# Designing a minibinder for a TolB N-terminal domain-containing protein

The surface covered by the binder is largely helical, with aromatic and aliphatic side chains among charged ones and loops at its edge. It belongs to a bacterial TolB N-terminal domain-containing protein. The binder has 68 residues and forms two helices joined by a loop.

Target sequence: MRYLLPVVLLLLTLSLSLHGQEMELEGIRDVVVIPFHSNEGDEYISDVVTAYLRNALIFMDDALTDTPYVLKAMDWRGLKKGDKVSLEDAVEIGKKLNATTIYFGDIKKSGKSYTIHLTKAIPETGEIIFSKEKVADDLYLISRKIDEILGLSPDS

Starting binder: MSKKEKEKLLKKLKKEKKEAFKKYYKEAEKFEKESDKISEEELAEFAKKADKKFSLFQKAKKIIESLN

Predicted complex (target, then binder):
Amino acid sequence: MRYLLPVVLLLLTLSLSLHGQEMELEGIRDVVVIPFHSNEGDEYISDVVTAYLRNALIFMDDALTDTPYVLKAMDWRGLKKGDKVSLEDAVEIGKKLNATTIYFGDIKKSGKSYTIHLTKAIPETGEIIFSKEKVADDLYLISRKIDEILGLSPDS
Amino acid sequence: MSKKEKEKLLKKLKKEKKEAFKKYYKEAEKFEKESDKISEEELAEFAKKADKKFSLFQKAKKIIESLN
């Protein structure tokens, strides 16, 4: 019995993948996270901070659009994964995906320090909900800095 | 599937997600202790695996909600 839910989850997600439903409207949801911009073109750092943000938002029970749909909407704007994204581009990407909320930002590595800038906006109005910057002095602190920006408490 | 059965599955899914998140943070703390030994590729692989795992919770929730 304790294995029933994990096994059901695995089988159901495999069935979805086999039917090629990655492109269906069910993968487009309320919240869009644009992969972070990185100065060096090094996808590893962008991948790390983007994944931490997505994981934190999923923990907060946000409904996130699947990354392939985000990348396709970026391509429609002439943008590639890791490109710097303006507020105007973020708004248009969010509108195309019918998002109520969009997150975009950049991460810059300087020595062992990481400067993280994150903007949360409403695509429908172009309103910036917040624009925050945090410095993480090692890899572990990236996730803490994301939590701080989001107001997420890791306790309880 | 009955409405009550769906609610029970969704409740169990939420509990599994919370437990998975606790394990994820504990594993991230271990990386802090060994940060000098972590390559950028290893960090990216950890990030990809975590993102894939947590995305499965979203997909599972949607599937359960769609069951008759």

All structures and outcomes here come from prediction rather than measurement, and real binding may differ. Each variant makes one or two substitutions in the baseline, the best binder so far, and is compared with it.

## Along the two helices

Q: What does L43Y do, near the start of helix 2?

A: It is predicted to weaken binding. The binder's L43 rests against target V48 and L139, and with tyrosine no reliable complex emerges. The larger, more polar ring may fit poorly in this setting.

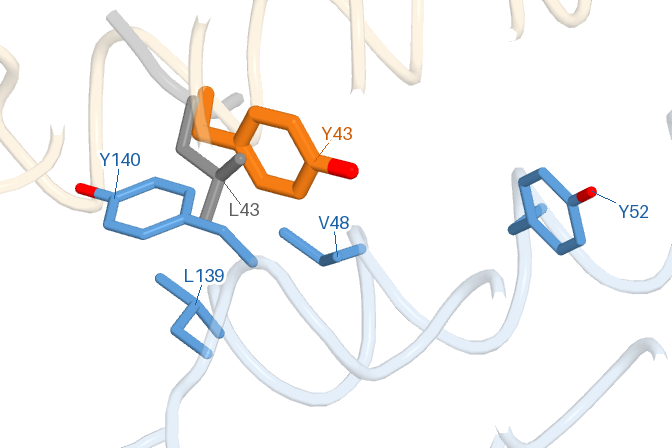
L43Y near target V48, Y52, L139 and Y140, with the old side chain in gray, the new one in orange and target residues in blue. In every panel, a dashed line is a polar contact in that particular model; a bond that most other predictions lack is treated as absent in the text.

Q: What about reversing a charge in helix 1 with E29K?

A: The score is essentially unchanged, and the baseline stays. Neither side chain holds a steady contact. Elsewhere, the binder gains packing against target I58 and F59 but loses contacts with Y44, K109 and Y140.

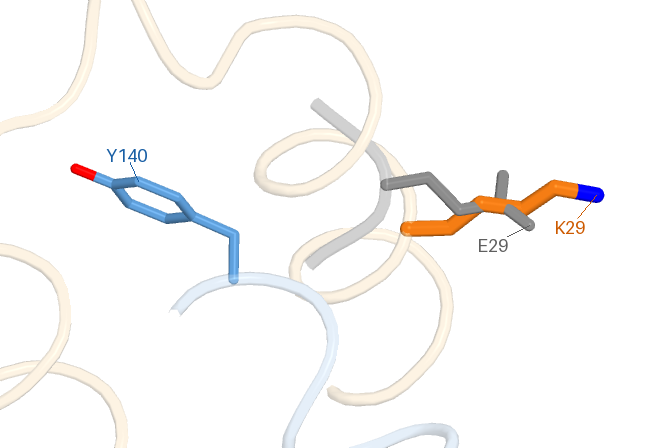
E29K shown with target Y140.

Q: How do Y24F and F31K fare together in helix 1?

A: The variant scores below the baseline, and its placement is uncertain. Binder Y24 lies against target Y52 and hydrogen-bonds to N55, while binder F31 has no steady partner. Losing the tyrosine hydroxyl could matter, but so could putting a charge in place of the ring at 31.

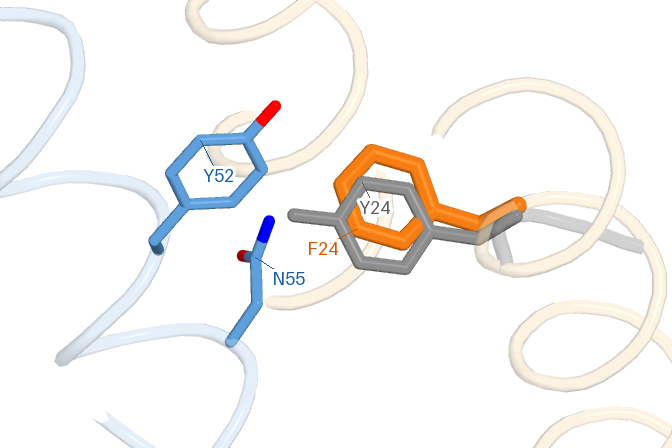
Y24F near target Y52 and N55, with the variant overlaid on the earlier pose.

Q: What follows from Q58E in helix 2?

A: Predicted affinity decreases, with no dependable binding arrangement. Binder Q58 touches target I58 and L64 and hydrogen-bonds to the L64 backbone. Glutamate lacks the amide's hydrogen-bond donor and brings negative charge near an acidic target loop, either of which could be costly.

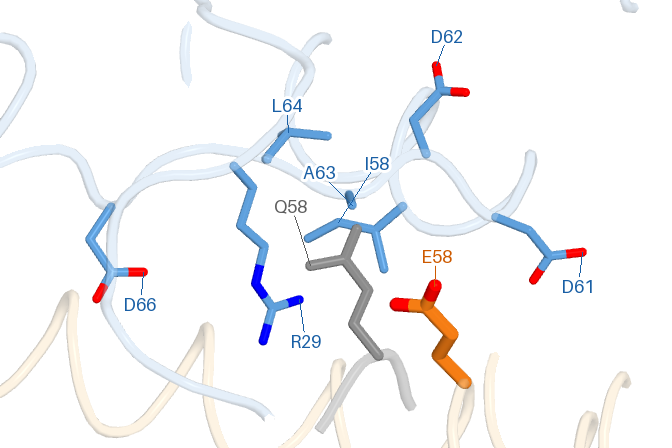
Q58E among target I58, D61, D62, L64 and D66.

Q: What happens with E29I in helix 1?

A: It is inferior by the score, and the model cannot place it with confidence. Binder E29 has no steady target partner and lysine is tolerated there, so the contacts leave this result unexplained.

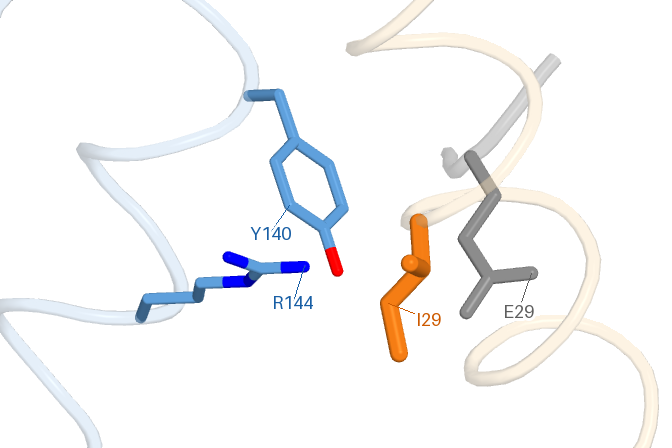
E29I with target Y140 and R144, the variant overlaid on the earlier pose.

## The ends of helix 2 and the central face

Q: What is the effect of K62R, late in helix 2?

A: Predicted affinity increases greatly, and this variant becomes the baseline. The lysine only grazes target R29. As the binder shifts, arginine lies against R29 despite their like charges and forms a salt bridge with target D66. Its broad, flat guanidinium group suits both roles. These contacts are the likely cause, since the changes elsewhere also appear with E29K, to no benefit.

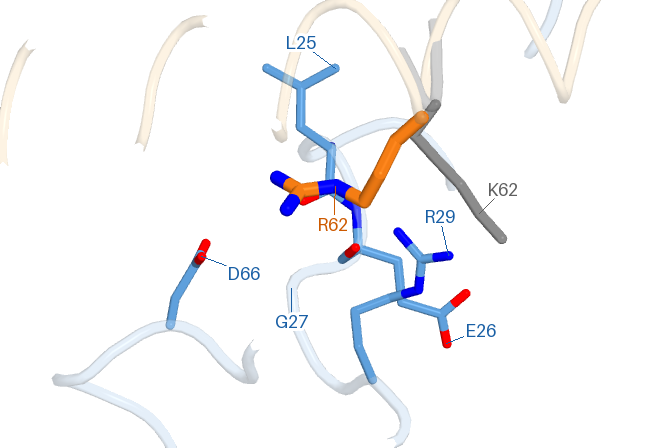
K62R beside target E26, R29 and D66.

Q: How does L43Y behave with R62 present?

A: It scores far below the baseline. Tyrosine keeps the leucine's contacts with target L139 and Y140 and adds V48, but the binder moves. Binder K17 and F21 leave target I58, and binder Y24 loses its hydrogen bond to target N55. Here, fitting the ring seems to disturb the rest of the interface.

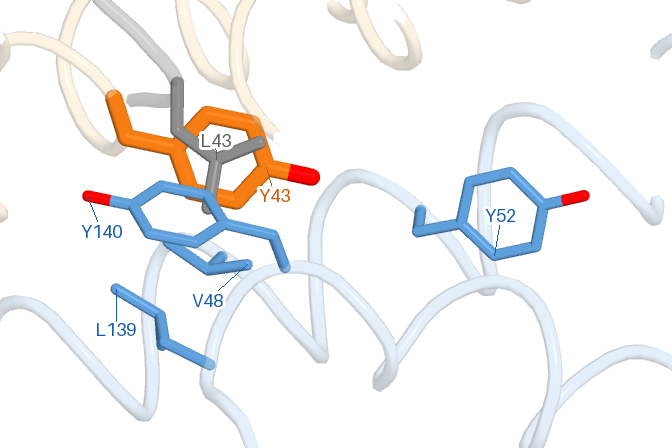
L43Y among target V48, Y52, L139 and Y140.

Q: What comes of pairing F21T in helix 1 with L67F in the tail?

A: The pair is predicted to bind much worse, and no clear complex forms. Binder F21 covers target N55, I58 and F59, whereas binder L67 has no steady contact. The lost ring is the natural suspect, though this variant cannot separate the two substitutions.

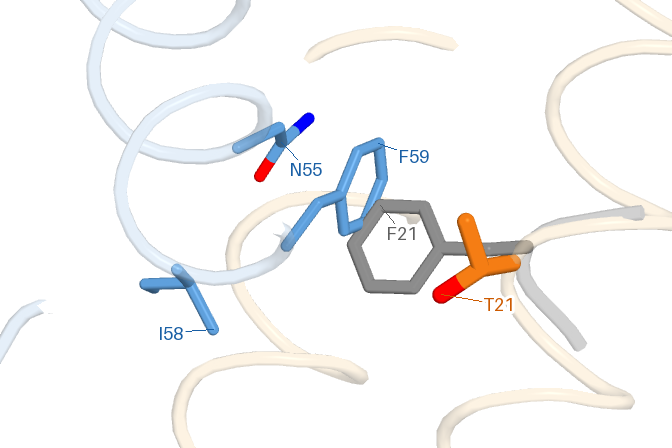
F21T near target N55, I58 and F59.

## Facing the target helix from Y44 to F59

Q: What do A28L and K48F do, one in each helix?

A: Together they are predicted to strengthen binding, and both enter the baseline. Neither original residue has a steady contact. Now binder L28 reaches target Y52 and S143, and binder F48 lies across target D47, V48 and A51. The backbone of binder S35 also gains a hydrogen bond to target Y140. Covering more nonpolar surface plausibly helps, but neither substitution can be credited alone.

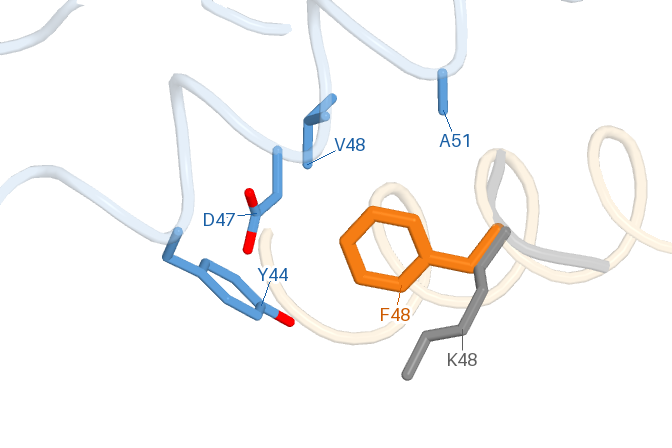
K48F beside target Y44, D47, V48 and A51.

Q: How does E29A in helix 1 with A50S in helix 2 compare?

A: It scores about level with the baseline and is not kept. Binder position 29 still lacks a steady partner, and serine at 50, like alanine, only brushes target N55. Small gains elsewhere, at target Y44 and Y140, bring no clear advantage.

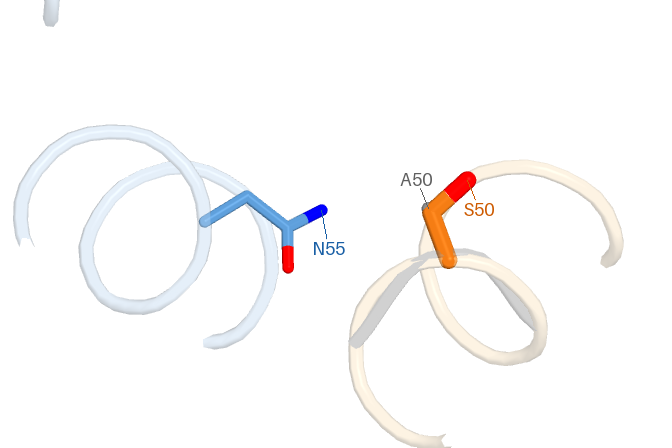
A50S near target N55.

Q: What about enlarging a helix 2 side chain with A47L?

A: The variant is inferior by the score. Leucine meets target Y52 just as alanine does, but binder Y25, L28 and S35 lose contacts with target D147, S143 and Y140, respectively. Despite new hydrogen bonds to target Y44, the extra bulk may ease the binder away from those residues.

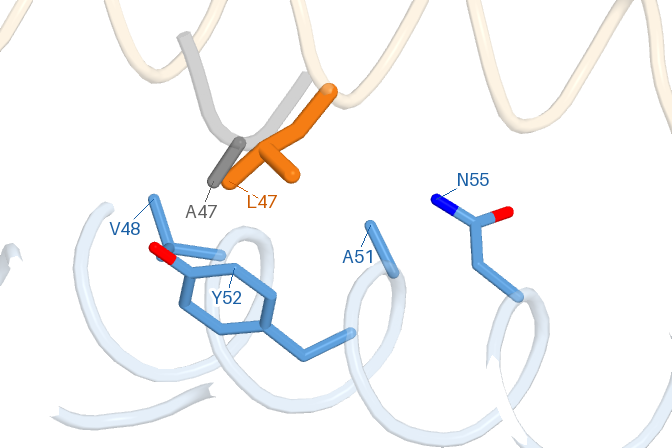
A47L among target V48, A51, Y52 and N55.

Q: What does F21T do by itself?

A: Predicted affinity decreases sharply. Of the phenylalanine's three target partners, N55, I58 and F59, threonine keeps only F59. Binder Q58 also slips off target I58. This substitution alone is enough for a large loss, probably because a small polar side chain cannot span the patch.

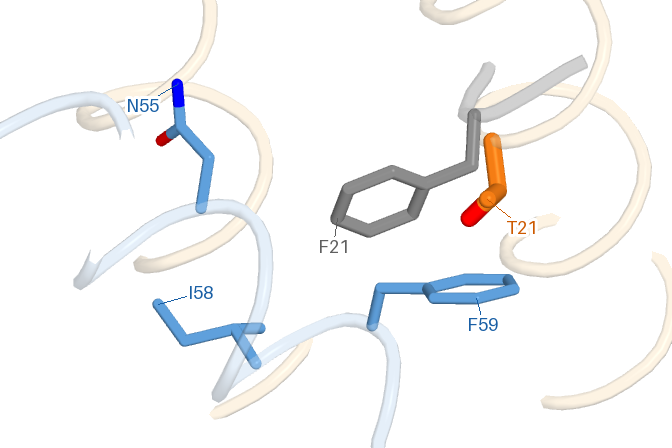
F21T beside target N55, I58 and F59.

Q: How does L43Y fare alongside D51N, also in helix 2?

A: Predicted binding is about the same, so the baseline stands. Binder Y43 adds target V48 and Y52 to the leucine's partners and hydrogen-bonds to the backbone at target Y140 and S143. Binder N51 gives up the aspartate's salt bridge with target R54 and gains a hydrogen bond to N55. Tyrosine's cost thus seems to depend on context, though either D51N or the newer baseline could account for the difference.

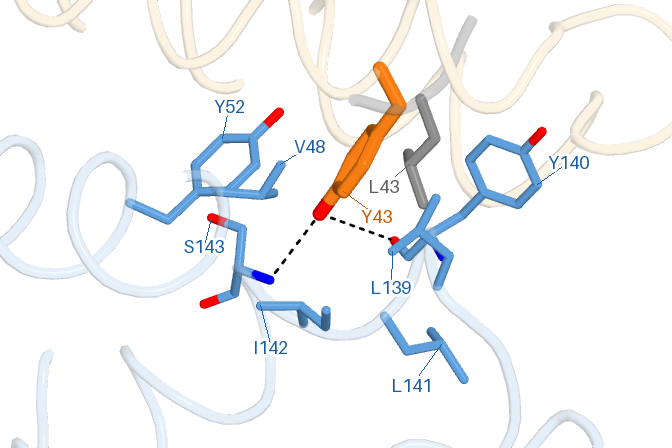
L43Y among target V48, Y52, L139, Y140 and S143.

## Aromatic side chains and the connecting loop

Q: What results from Y25V in helix 1?

A: The variant is far inferior by the score and has no reliable placement. Binder Y25 lies against target F59 and D147 and hydrogen-bonds to D147. Valine has neither the reach nor the hydroxyl, which likely explains the loss.

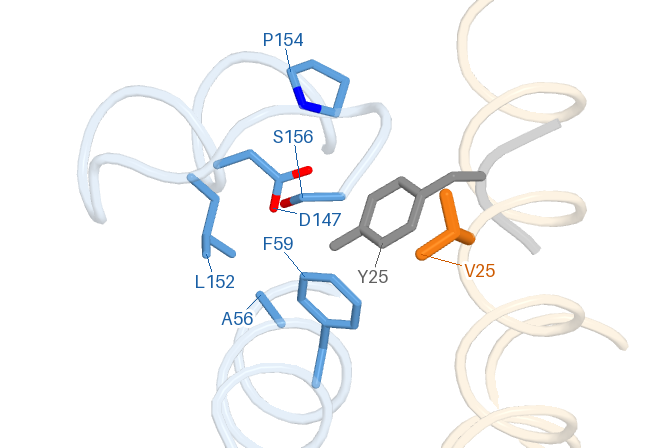
Y25V near target F59 and D147, with the variant overlaid on the earlier pose.

Q: What does I38M do in the loop?

A: It is predicted to weaken binding greatly, leaving the complex ill-defined. Binder I38 nestles against target Y140 and hydrogen-bonds to it through the backbone. Methionine is also hydrophobic, but being unbranched and flexible, it may support this loop shape less well.

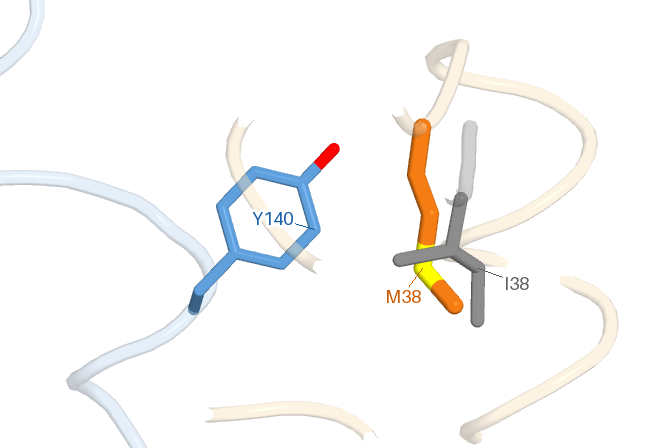
I38M near target Y140, with the variant overlaid on the earlier pose.

Q: What happens with F21L in helix 1 and F54V in helix 2?

A: The pair scores far below the baseline. Both phenylalanines touch target N55 and I58, and binder F21 also reaches target F59. Binder L21 keeps only F59, while binder V54 meets I58 and F59. Neither touches target N55, which also loses its hydrogen bond to binder Y24. Smaller hydrophobic groups seem not to replace the rings, though each one's share is unknown.

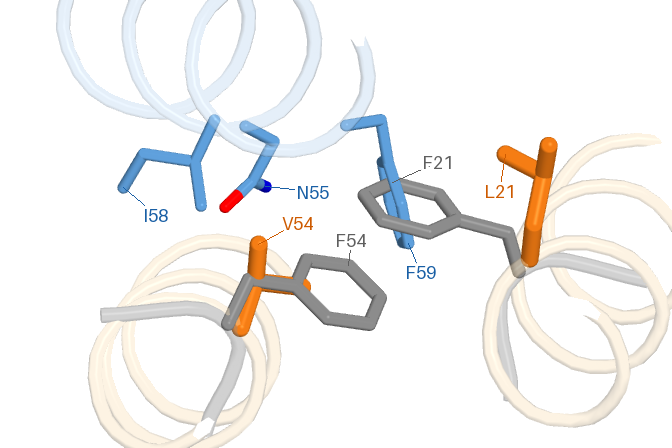
F21L and F54V near target N55, I58 and F59, with the old binder overlaid on the new pose.

Q: What is the effect of S39V in the loop?

A: Predicted affinity decreases steeply, and the binder finds no convincing position. Binder S39 hardly meets target Y140, so direct contacts explain little. Serine just before a helix often caps it, and valine may remove that support.

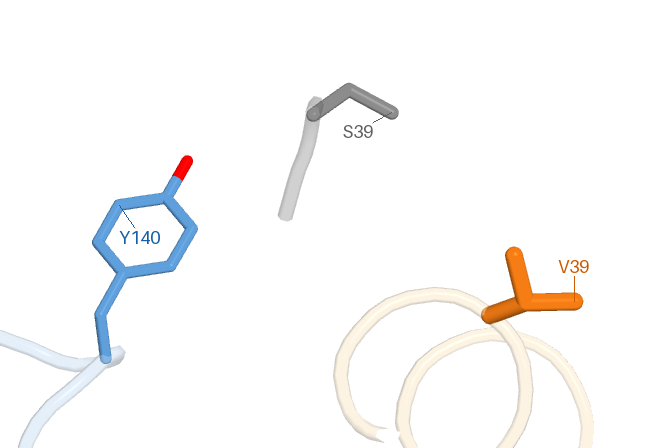
S39V near target Y140, with the variant overlaid on the earlier pose.

## Opposite target R54 and R144

Q: What does D51Q change in helix 2?

A: The score hardly moves, and the substitution is not kept. Glutamine loses the salt bridge with target R54 but still lies against it and hydrogen-bonds to the target backbone at N55. Binder K61 gains a salt bridge with target D61. As with the D51N variant, a negative charge here appears dispensable.

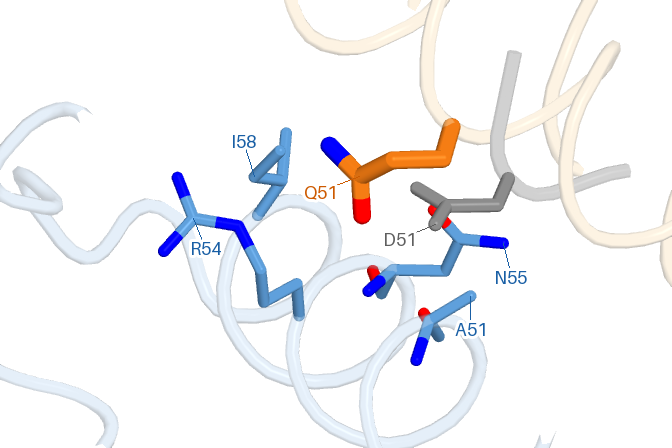
D51Q among target A51, R54, N55 and I58.

Q: How does E32I fare in helix 1?

A: It is predicted to bind worse. Binder E32 touches target L141 and forms a salt bridge with R144. Isoleucine contacts both, plus target Y140, but cannot pair with the charge. Binder I38 also loses its packing against target Y140, and binder F48 leaves target D47 and V48. New salt bridges elsewhere apparently fail to compensate.

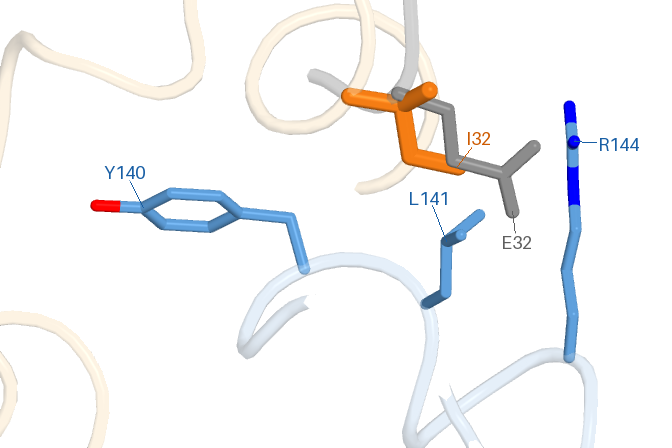
E32I beside target Y140, L141 and R144.

## What this target wants from a binder

The best design carries K62R, A28L and K48F. It scores far above the start, and its interface is predicted with confidence.

Final binder: MSKKEKEKLLKKLKKEKKEAFKKYYKELEKFEKESDKISEEELAEFAFKADKKFSLFQKAKRIIESLN

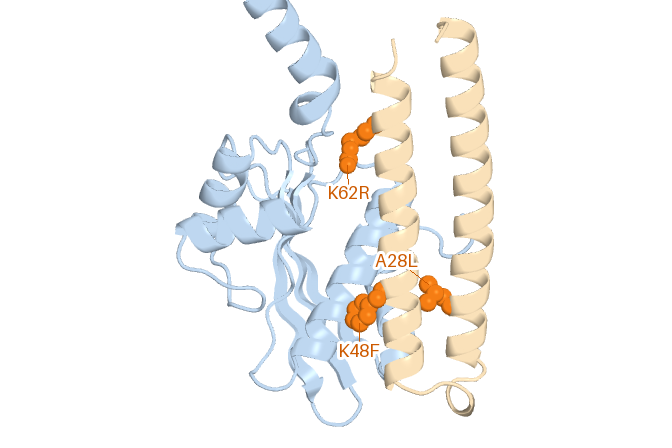
The final complex, with the target in pale blue, the binder in pale orange and side chains that differ from the start as orange spheres.

The predictions favor aromatic rings around target N55, I58 and F59: binder F21 and Y25 most clearly, with Y24 and F54 supported only by paired substitutions. They also favor the hydrophobic pair L28 and F48 over target V48, A51 and Y52.

At the edges, they favor arginine at binder 62 for target R29 and D66, glutamine at binder 58 for the target L64 backbone, and glutamate at binder 32 for target R144. Beside target Y140, the binder's loop does best with I38 and S39. Binder position 51 tolerates neutral amides.

The predictions argue against shrinking the central rings, enlarging binder A47, or putting isoleucine at binder 29 or 32. Leucine remains the safer choice at binder 43, where tyrosine at best breaks even.